The target is TRAF3-interacting protein 1 from Neoptera, possibly a single domain of it: MTDEVRPEVIKKTQDLLGKYFKKPPLTEKLLRKPPFRFLHDIITAIIKETGFLKGLFTDEELNSDNIKDKEGKLAFLTKLIDVVKLISGANLTVRASKIVSGQEPTKTNELLQAIGKALDKK
The starting binder is a nanobody of 118 residues: QVQLQESGGGLVQAGGSLRLSCAASGYTLSILDNGWYRQAPGKEREFVAAIRTDGSTSYADSVKGRFTISRDNAKNTVYLQMNSLKPEDTAVYYCAALLPLYGLRLYWGQGTQVTVSS

A model of the two together, with the target as the first chain:
């Protein structure tokens, strides 16, 4: 709650990503403070529905039941962030540790928006 | 299999310059998005710079204006020119390449140490 996400940021995330998958729903509540499971579901859905990011994660990493501790969540998110920073023109400052602790949700939304923009170019 | 080898690291005084090189084998770098990352002791690895297949570049705010990423396709090598170095630039620098063939694969070099003394 230390960094409120502005409504226009939430709508932008919904608009950029919502056209690529139906589940998980991109609710305002979840986008205001995205938990790890929600982000993992988004990535899994993107791979399934579009093929984007296919190959980046092992089958074990794509099963959320195998990612229960902080170290596993950090590893998943760090790999994702590293790749998105590399392929996007966006100046991302999001950090995996902040995502896991539920901090700086505006930066987490910016990560999701960069993924949506990368999908648009695909 | 892509293999990446960094070179050019070392000890340099603050205000000085270094040029890092990342030579690739196994694939042509011009078909890959390439980047540099760095990791200081006790800190998370951070993005430094990227050069994409279309030639576009991006930089972390902390290095913008001081660092330049470039690629020499004839030598299959990516460079990071580091000017106006500061002690906070001290880190192990890693070259990365993103291979899109048969799915995305992110490859890392072994790293090269850069130490900036005051």
């Amino acid at each position: 709650m230390t960094d409120e996400v502005r409504p226009e940021v939430i709508k932008k995330t919904q608009d950029l990503l919502g056209k690529y998958f139906k589940k998980p729903p991109l609710t305002e509540k979840l986008l205001r403070k995205p938990p790890f499971r929600f982000l993992h579901d988004i990535i899994t859905a993107i791979i399934k529905e579009t093929g984007f990011l296919k190959g980046l994660f092992t089958d074990e990493e794509l099963n959320s039941d195998n990612i229960k501790d902080k170290e596993g969540k950090l590893a998943f998110l760090t790999k994702l962030i590293d790749v998105v920073k590399l392929i996007s023109g966006a100046n991302l400052t999001v950090r995996a540790s902040k995502i896991v602790s539920g901090q700086e949700p505006t930066k987490t939304n910016e990560l999701l928006q960069a993924i949506g923009k990368a999908l648009d170019k695909k | 299999q892509v293999q990446l080898q960094e070179s050019g690291g070392g000890l340099v005084q603050a205000g000085g310059s270094l040029r890092l090189s990342c030579a690739a084998s196994g694939y042509t770098l011009s078909i890959l998005d390439n980047g540099w990352y760095r990791q200081a002791p006790g800190k998370e690895r951070e993005f430094v710079a990227a050069i994409r297949t279309d030639g576009s570049t991006s930089y972390a705010d902390s290095v913008k204006g001081r660092f330049t990423i470039s690629r020499d396709n004839a030598k299959n090598t990516v460079y990071l020119q580091m000017n106006s170095l500061k002690p906070e630039d001290t880190a192990v620098y890693y070259c990365a390449a993103l291979l899109p063939l048969y799915g995305l694969r992110l490859y890392w070099g072994q790293g090269t140490q850069v130490t900036v003394s005051s």

The protein is best known as a component of intraflagellar transport, the traffic that builds and maintains cilia. Both chains are numbered sequentially as shown, so the nanobody numbers are not those of a standard antibody scheme. Everything here, structures and outcomes alike, comes from computation; none of it was measured at the bench.

The site on the target combines a loop, Gly51 to Leu56, with a helical stretch that includes Asp82, Val83, Lys85, Leu86 and Ile87, and the segment that follows, from Ser88 to Ser97. Its middle is greasy and its edges are polar or charged. In the starting model, the binder's Leu98 and Leu106 (CDR3) packed on target Val83, and Leu98 also reached Leu86, where Asp33 (CDR1) and Ala50 (CDR2) sat too. Arg52 (CDR2) hydrogen-bonded to the backbone of Leu86 and Ser88 and lay against Ile87. Around them, framework residues Tyr37, Arg45 and Trp108 met Asp82, Glu44 met Arg95 and Ser97, Phe47 met Lys85, and Asp61 met Asn91.

Trial 1 applied L29S/L32F/L104W to the starting design. Leu29 and Leu32, both in CDR1, had no steady contact with the target. Leu104, in CDR3, packed on target Leu53 and paired backbone to backbone with Lys54 and Leu56. Predicted effect on affinity, L29S/L32F/L104W: beneficial. The triple variant became the reference. Trp104 now packed on Phe52, Leu53, Lys54 and Ile87, keeping the backbone pairing with Lys54 but not Leu56. Ser29 and Phe32 still touched nothing steadily. The broad aromatic ring probably helped by covering more of the greasy surface, though this trial alone could not separate the three edits.

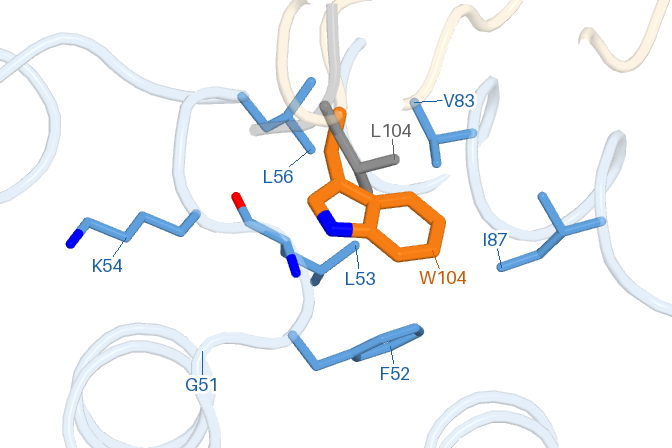
Close-up of L104W, with the old side chain in gray, the new one in orange and target residues, including Phe52, Leu53, Lys54 and Ile87, in blue. Each close-up shows one of several predicted models, with close polar atoms joined by dashes; only those that persist from model to model count as bonds in the text.

Trial 2 tested D33Y in CDR1. In the reference, Asp33 packed on target Leu86. Change: D33Y. Modelled effect on the binder's hold on the target: looser, by a large margin. The reference stayed as it was. Tyr33 packed on both Leu86 and Ile87, but its neighbors lost ground: Ala50 no longer packed on Leu86, and Arg52 gave up its hydrogen bond to the Leu86 backbone and its packing on Ile87. The likely reason is size, with the larger ring taking space that the neighbors had used.

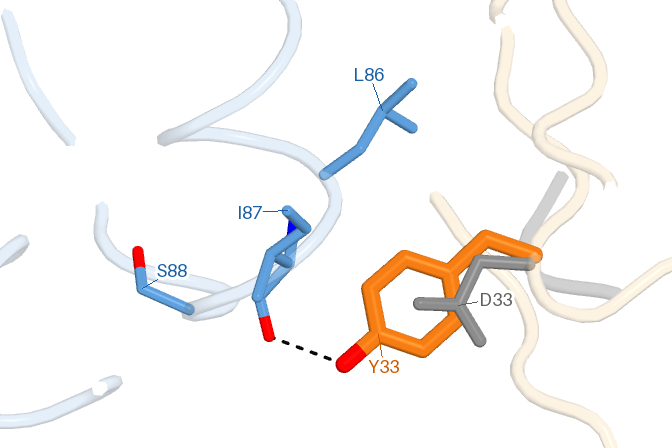
Close-up of D33Y, with target residues Leu86, Ile87 and Ser88.

Trial 3 combined G35W/L98S/G103E. Gly35, in CDR1, only grazed target Leu86; Leu98, in CDR3, packed on that same leucine; Gly103, also in CDR3, just brushed Lys54. Summary for G35W/L98S/G103E: a large predicted setback. The reference was kept. The model offered no trustworthy placement for this variant, so there are no new contacts to read. A bulky ring replacing a glycine and a polar serine replacing a greasy leucine are both plausible causes, but the trial cannot divide the blame among the three edits.

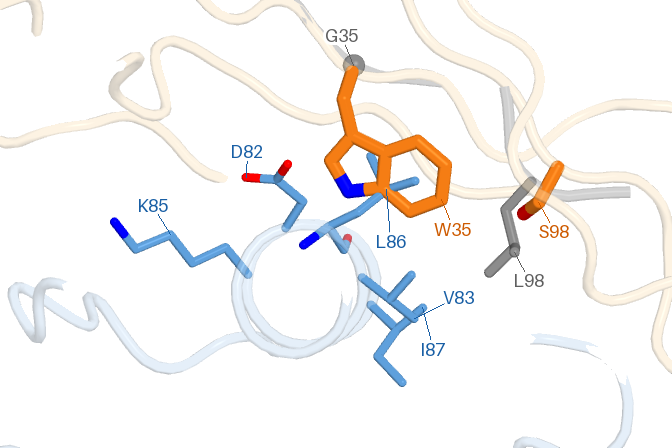
Close-up of G35W and L98S, the variant laid onto the earlier design's pose, with target residues Asp82, Val83, Lys85, Leu86 and Ile87.

Trial 4 placed P100W in CDR3, where Pro100 had no steady contact with the target. It seems from the prediction that the P100W variant binds the target more strongly than the reference, and it was carried forward. Trp100 itself made only a glancing contact with Lys54. More changed around it: Trp104 regained its backbone pairing with Leu56 and packed on that residue, and Tyr37 packed on Leu86, while Asp33 let go of Leu86. The gain may therefore be mostly indirect, through a better-settled CDR3, but that is a tentative reading.

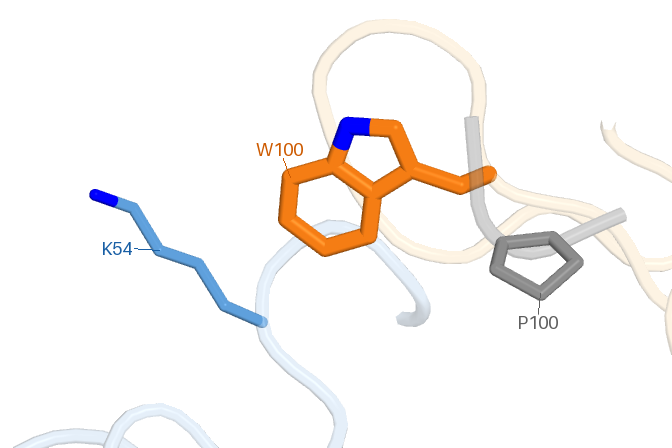
Close-up of P100W, with target residue Lys54.

Trial 5 tried R52W in CDR2. Arg52 hydrogen-bonded through its side chain to the backbone of target Leu86 and Ser88, and packed on Ile87. Computed outcome of R52W: strongly destabilizes the complex with the target. The edit was dropped. Trp52 kept a hydrogen bond to the Leu86 backbone and packed on Ile87, Ser88 and Gly89, and Ser58 gained a hydrogen bond to the backbone of Gly89. Against that, the bond to Ser88 was gone and Ala50 no longer packed on Leu86. More packing evidently did not make up for these losses; tryptophan has neither arginine's charge nor its capacity for several hydrogen bonds.

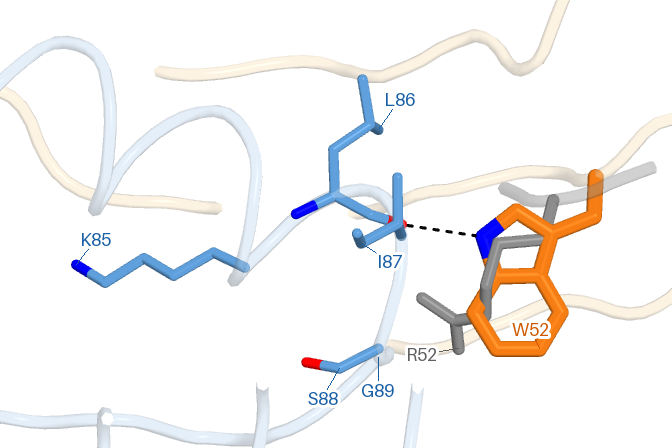
Close-up of R52W, with target residues Lys85, Leu86, Ile87, Ser88 and Gly89.

Trial 6 made Y59H in CDR2. Tyr59 sat at the margin, with a faint contact to target Asn91. With Y59H applied, binding to the target is presumably maintained. The edit was not adopted. His59 had no steady contact at all, and losing so slight a touch would be expected to cost little.

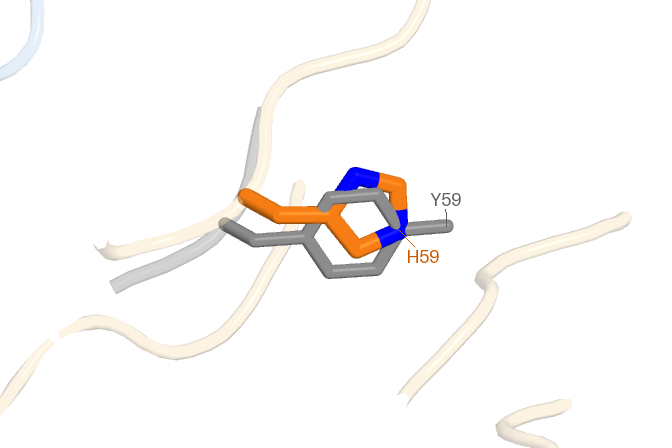
Close-up of Y59H, with no target residue near enough to be drawn.

Trial 7 returned to Gly35 in CDR1, this time with G35N alone. The glycine still did no more than graze target Leu86. Predicted effect on affinity, G35N: strongly detrimental. The reference was unchanged. No reliable pose came back for the variant, so its contacts are unknown. Glycine has no side chain, and the simplest inference is that there is little room for one here, which would suit the poor result of the triple variant carrying Trp35 as well.

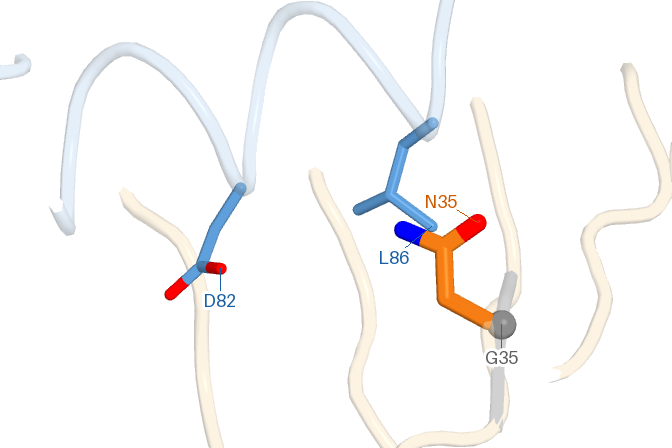
Close-up of G35N, the variant laid onto the earlier design's pose, with target residues Asp82 and Leu86.

Trial 8 introduced T28P in CDR1, at a position with no steady contact with the target. Change: T28P. Expected effect on the binder's hold on the target: tighter. This variant became the new reference. Pro28 did not touch the target either. Elsewhere, Arg52 added a hydrogen bond to the backbone of Ile87, and Leu98 packed on Leu86. Those contacts fit the improvement, but they do not show how a residue away from the interface would bring them about.

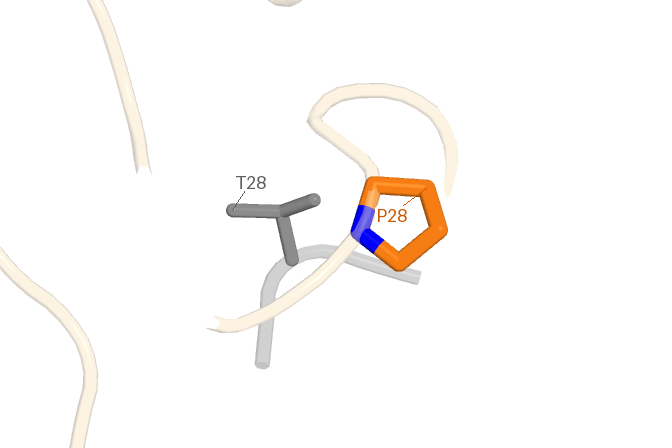
Close-up of T28P, with no target residue near enough to be drawn.

Trial 9 tested G103Y in CDR3, where Gly103 barely met target Lys54. Summary for G103Y: a neutral change, as predicted. The reference stayed in place. Tyr103 did pack on Lys54, so a new contact appeared without a predicted benefit. Perhaps Lys54, already covered by Trp104, had little more to offer.

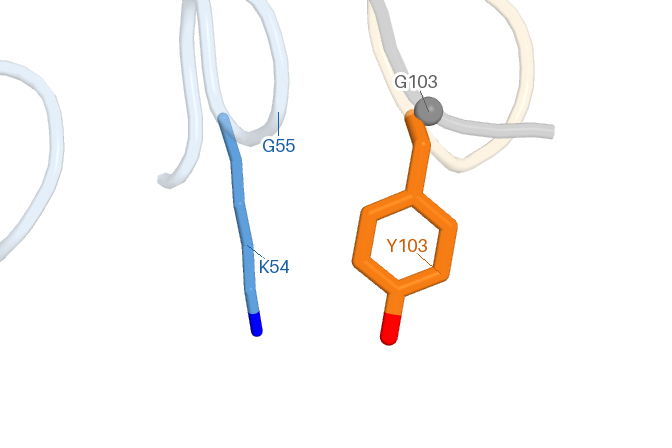
Close-up of G103Y, with target residues Lys54 and Gly55.

Trial 10 made A50Y in CDR2. Ala50 packed its small side chain on target Leu86. It seems from the modelling that the A50Y variant binds the target far less strongly than the reference, which was retained. No dependable pose was obtained, so the new contacts cannot be described. Tyrosine is much larger than alanine, and crowding against Leu86 is the likeliest explanation.

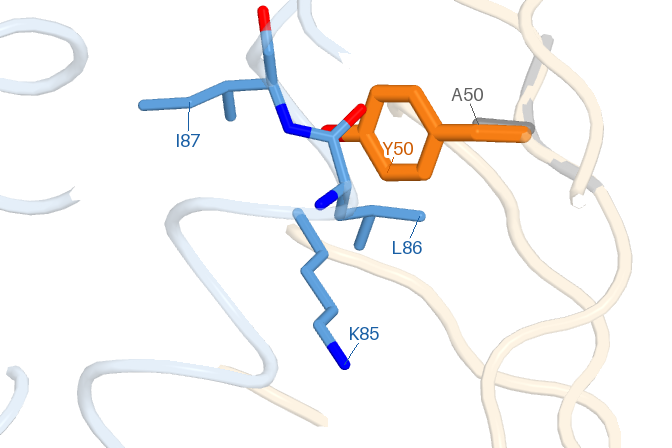
Close-up of A50Y, the variant laid onto the earlier design's pose, with target residues Lys85, Leu86 and Ile87.

Trial 11 went back to the edge of CDR2 with Y59L. As before, Tyr59 had only a marginal contact with target Asn91. Predicted outcome of Y59L: leaves the complex with the target essentially unchanged. The edit was not carried forward. Leu59 made no steady contact, while Asp33 again packed on Leu86. Together with the histidine result, this suggests that the side chain at 59 matters little.

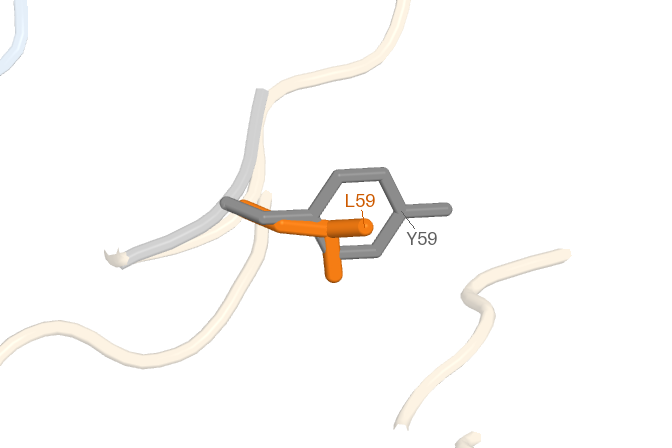
Close-up of Y59L, with no target residue near enough to be drawn.

Trial 12 tried L106T in CDR3. Leu106 packed on target Val83. With L106T applied, binding to the target is presumably much reduced. The reference held. The variant had no pose worth interpreting. Threonine is smaller and more polar than leucine, so it probably makes a poorer partner for a greasy valine.

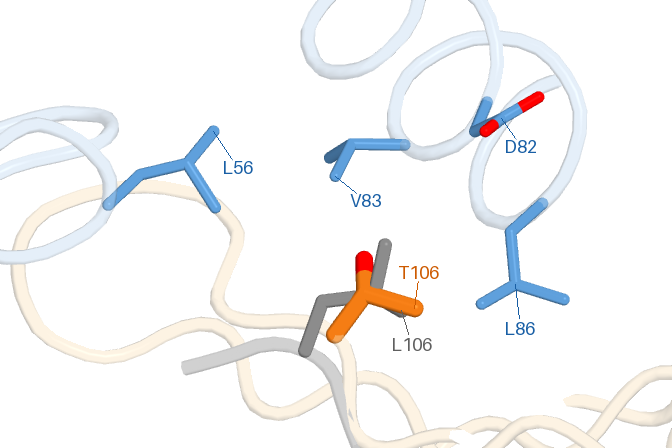
Close-up of L106T, the variant laid onto the earlier design's pose, with target residues Leu56, Asp82, Val83 and Leu86.

Trial 13 applied W104L, restoring the original leucine in CDR3 while leaving the reference's other edits in place. Trp104 packed on target Phe52, Leu53, Lys54, Leu56, Val83 and Ile87, and paired through its backbone with Lys54 and Leu56. Predicted effect on affinity, W104L: detrimental. Trp104 stayed. Leu104 kept both backbone pairings but packed only on Leu53 and Leu56. Trp100 moved onto Phe52 and Ile87 without making up the difference. With the backbone bonds intact, the loss most likely reflects the smaller greasy surface of leucine.

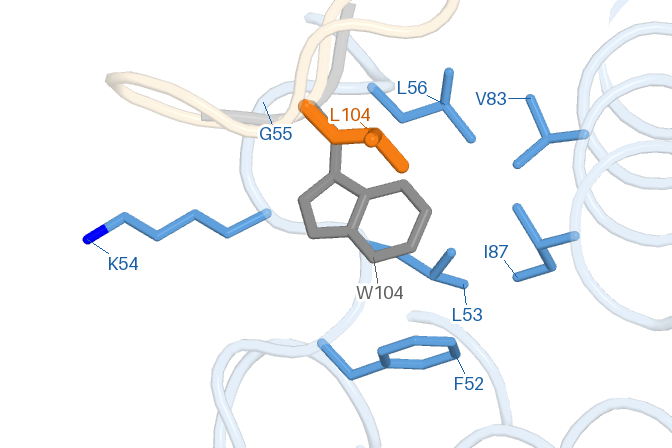
Close-up of W104L, with target residues including Phe52, Leu53, Lys54, Leu56, Val83 and Ile87.

Trial 14 made L98M in CDR3. Leu98 packed on target Val83 and Leu86. Change: L98M. Modelled effect on the binder's hold on the target: looser. The reference was kept. Met98 still packed on both residues, but Arg52 lost its hydrogen bond to the Ile87 backbone, and Trp104 and Leu106 both came off Val83. Methionine is also greasy, so its different shape is a more likely cause than polarity.

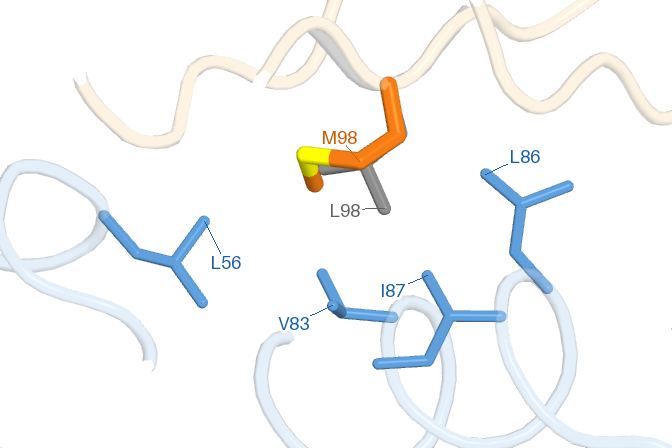
Close-up of L98M, with target residues Leu56, Val83, Leu86 and Ile87.

Trial 15 combined A50L/Y59L/L98M. Ala50 packed on target Leu86, Tyr59 lightly touched Asn91, and Leu98 packed on Val83 and Leu86. Summary for A50L/Y59L/L98M: a large predicted setback. None of the three was adopted, and no trustworthy pose was available. Y59L alone had been neutral and L98M alone plainly worse, so the larger drop may point to the bulkier Leu50, though a combined effect is also possible.

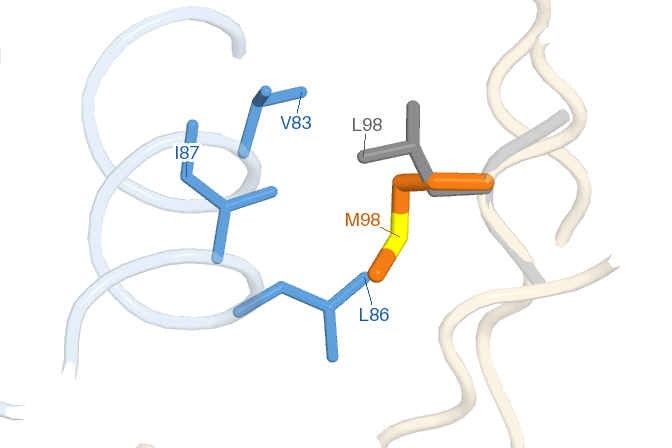
Close-up of L98M within the triple variant, laid onto the earlier design's pose, with target residues Val83, Leu86 and Ile87.

Trial 16 cut the same CDR3 side chain down with L98A. Leu98 was still packing on target Val83 and Leu86. It seems from the prediction that the L98A variant binds the target far less strongly than the reference, which again stood. Ala98 kept Leu86 but lost Val83, and Arg52 lost its hydrogen bond to the Ile87 backbone; Asp33 packing on Ile87 did not compensate. Alanine is probably too small to fill the space.

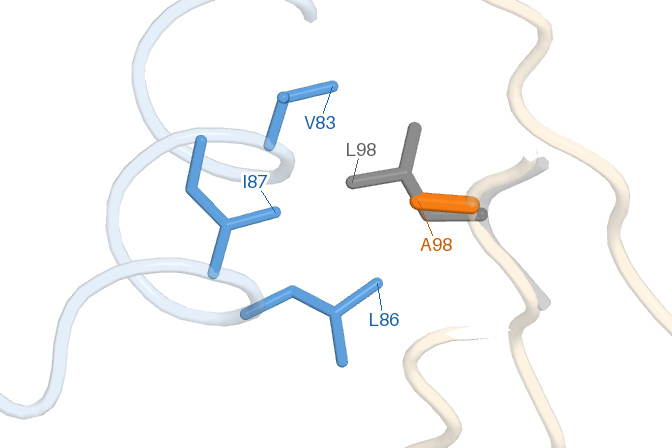
Close-up of L98A, with target residues Val83, Leu86 and Ile87.

The best design overall was therefore the variant from trial 8, carrying T28P/L29S/L32F/P100W/L104W and predicted to bind far better than the start: QVQLQESGGGLVQAGGSLRLSCAASGYPSSIFDNGWYRQAPGKEREFVAAIRTDGSTSYADSVKGRFTISRDNAKNTVYLQMNSLKPEDTAVYYCAALLWLYGWRLYWGQGTQVTVSS

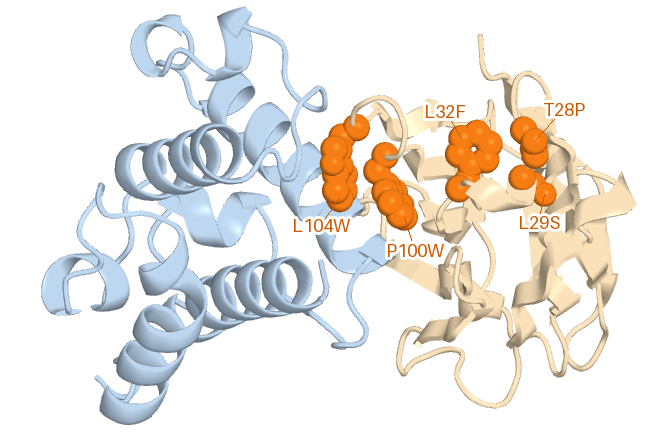
The whole final complex, with the target in pale blue, the binder in pale orange and the side chains that differ from the start as orange spheres.

What the predictions favor for this target is a greasy CDR3 set against the Phe52 to Leu56 loop and the Val83, Leu86 and Ile87 surface. Position 104 wants a large aromatic: tryptophan outdid leucine when tested alone. Position 98 wants leucine itself, since methionine and alanine both fared worse, and 106 favors leucine over threonine. In CDR2, position 50 should stay small beside Leu86, with tyrosine clearly disfavored and leucine suspect, and position 52 should keep its arginine for the backbone of Leu86, Ile87 and Ser88. In CDR1, position 35 should remain glycine, and a bulky tyrosine at 33 is best avoided.

Tryptophan at 100 and proline at 28 were each favored with little or no direct contact, so residues beside an interface deserve testing too. The separate effects of Ser29 and Phe32 remain unknown. Positions 59 and 103 tolerated the single changes tried, and extra contact at 103 brought no predicted gain. The framework contacts, including Arg45 with Asp82 and Asp61 with Asn91, were never varied; keeping them is the cautious choice, not a tested lesson.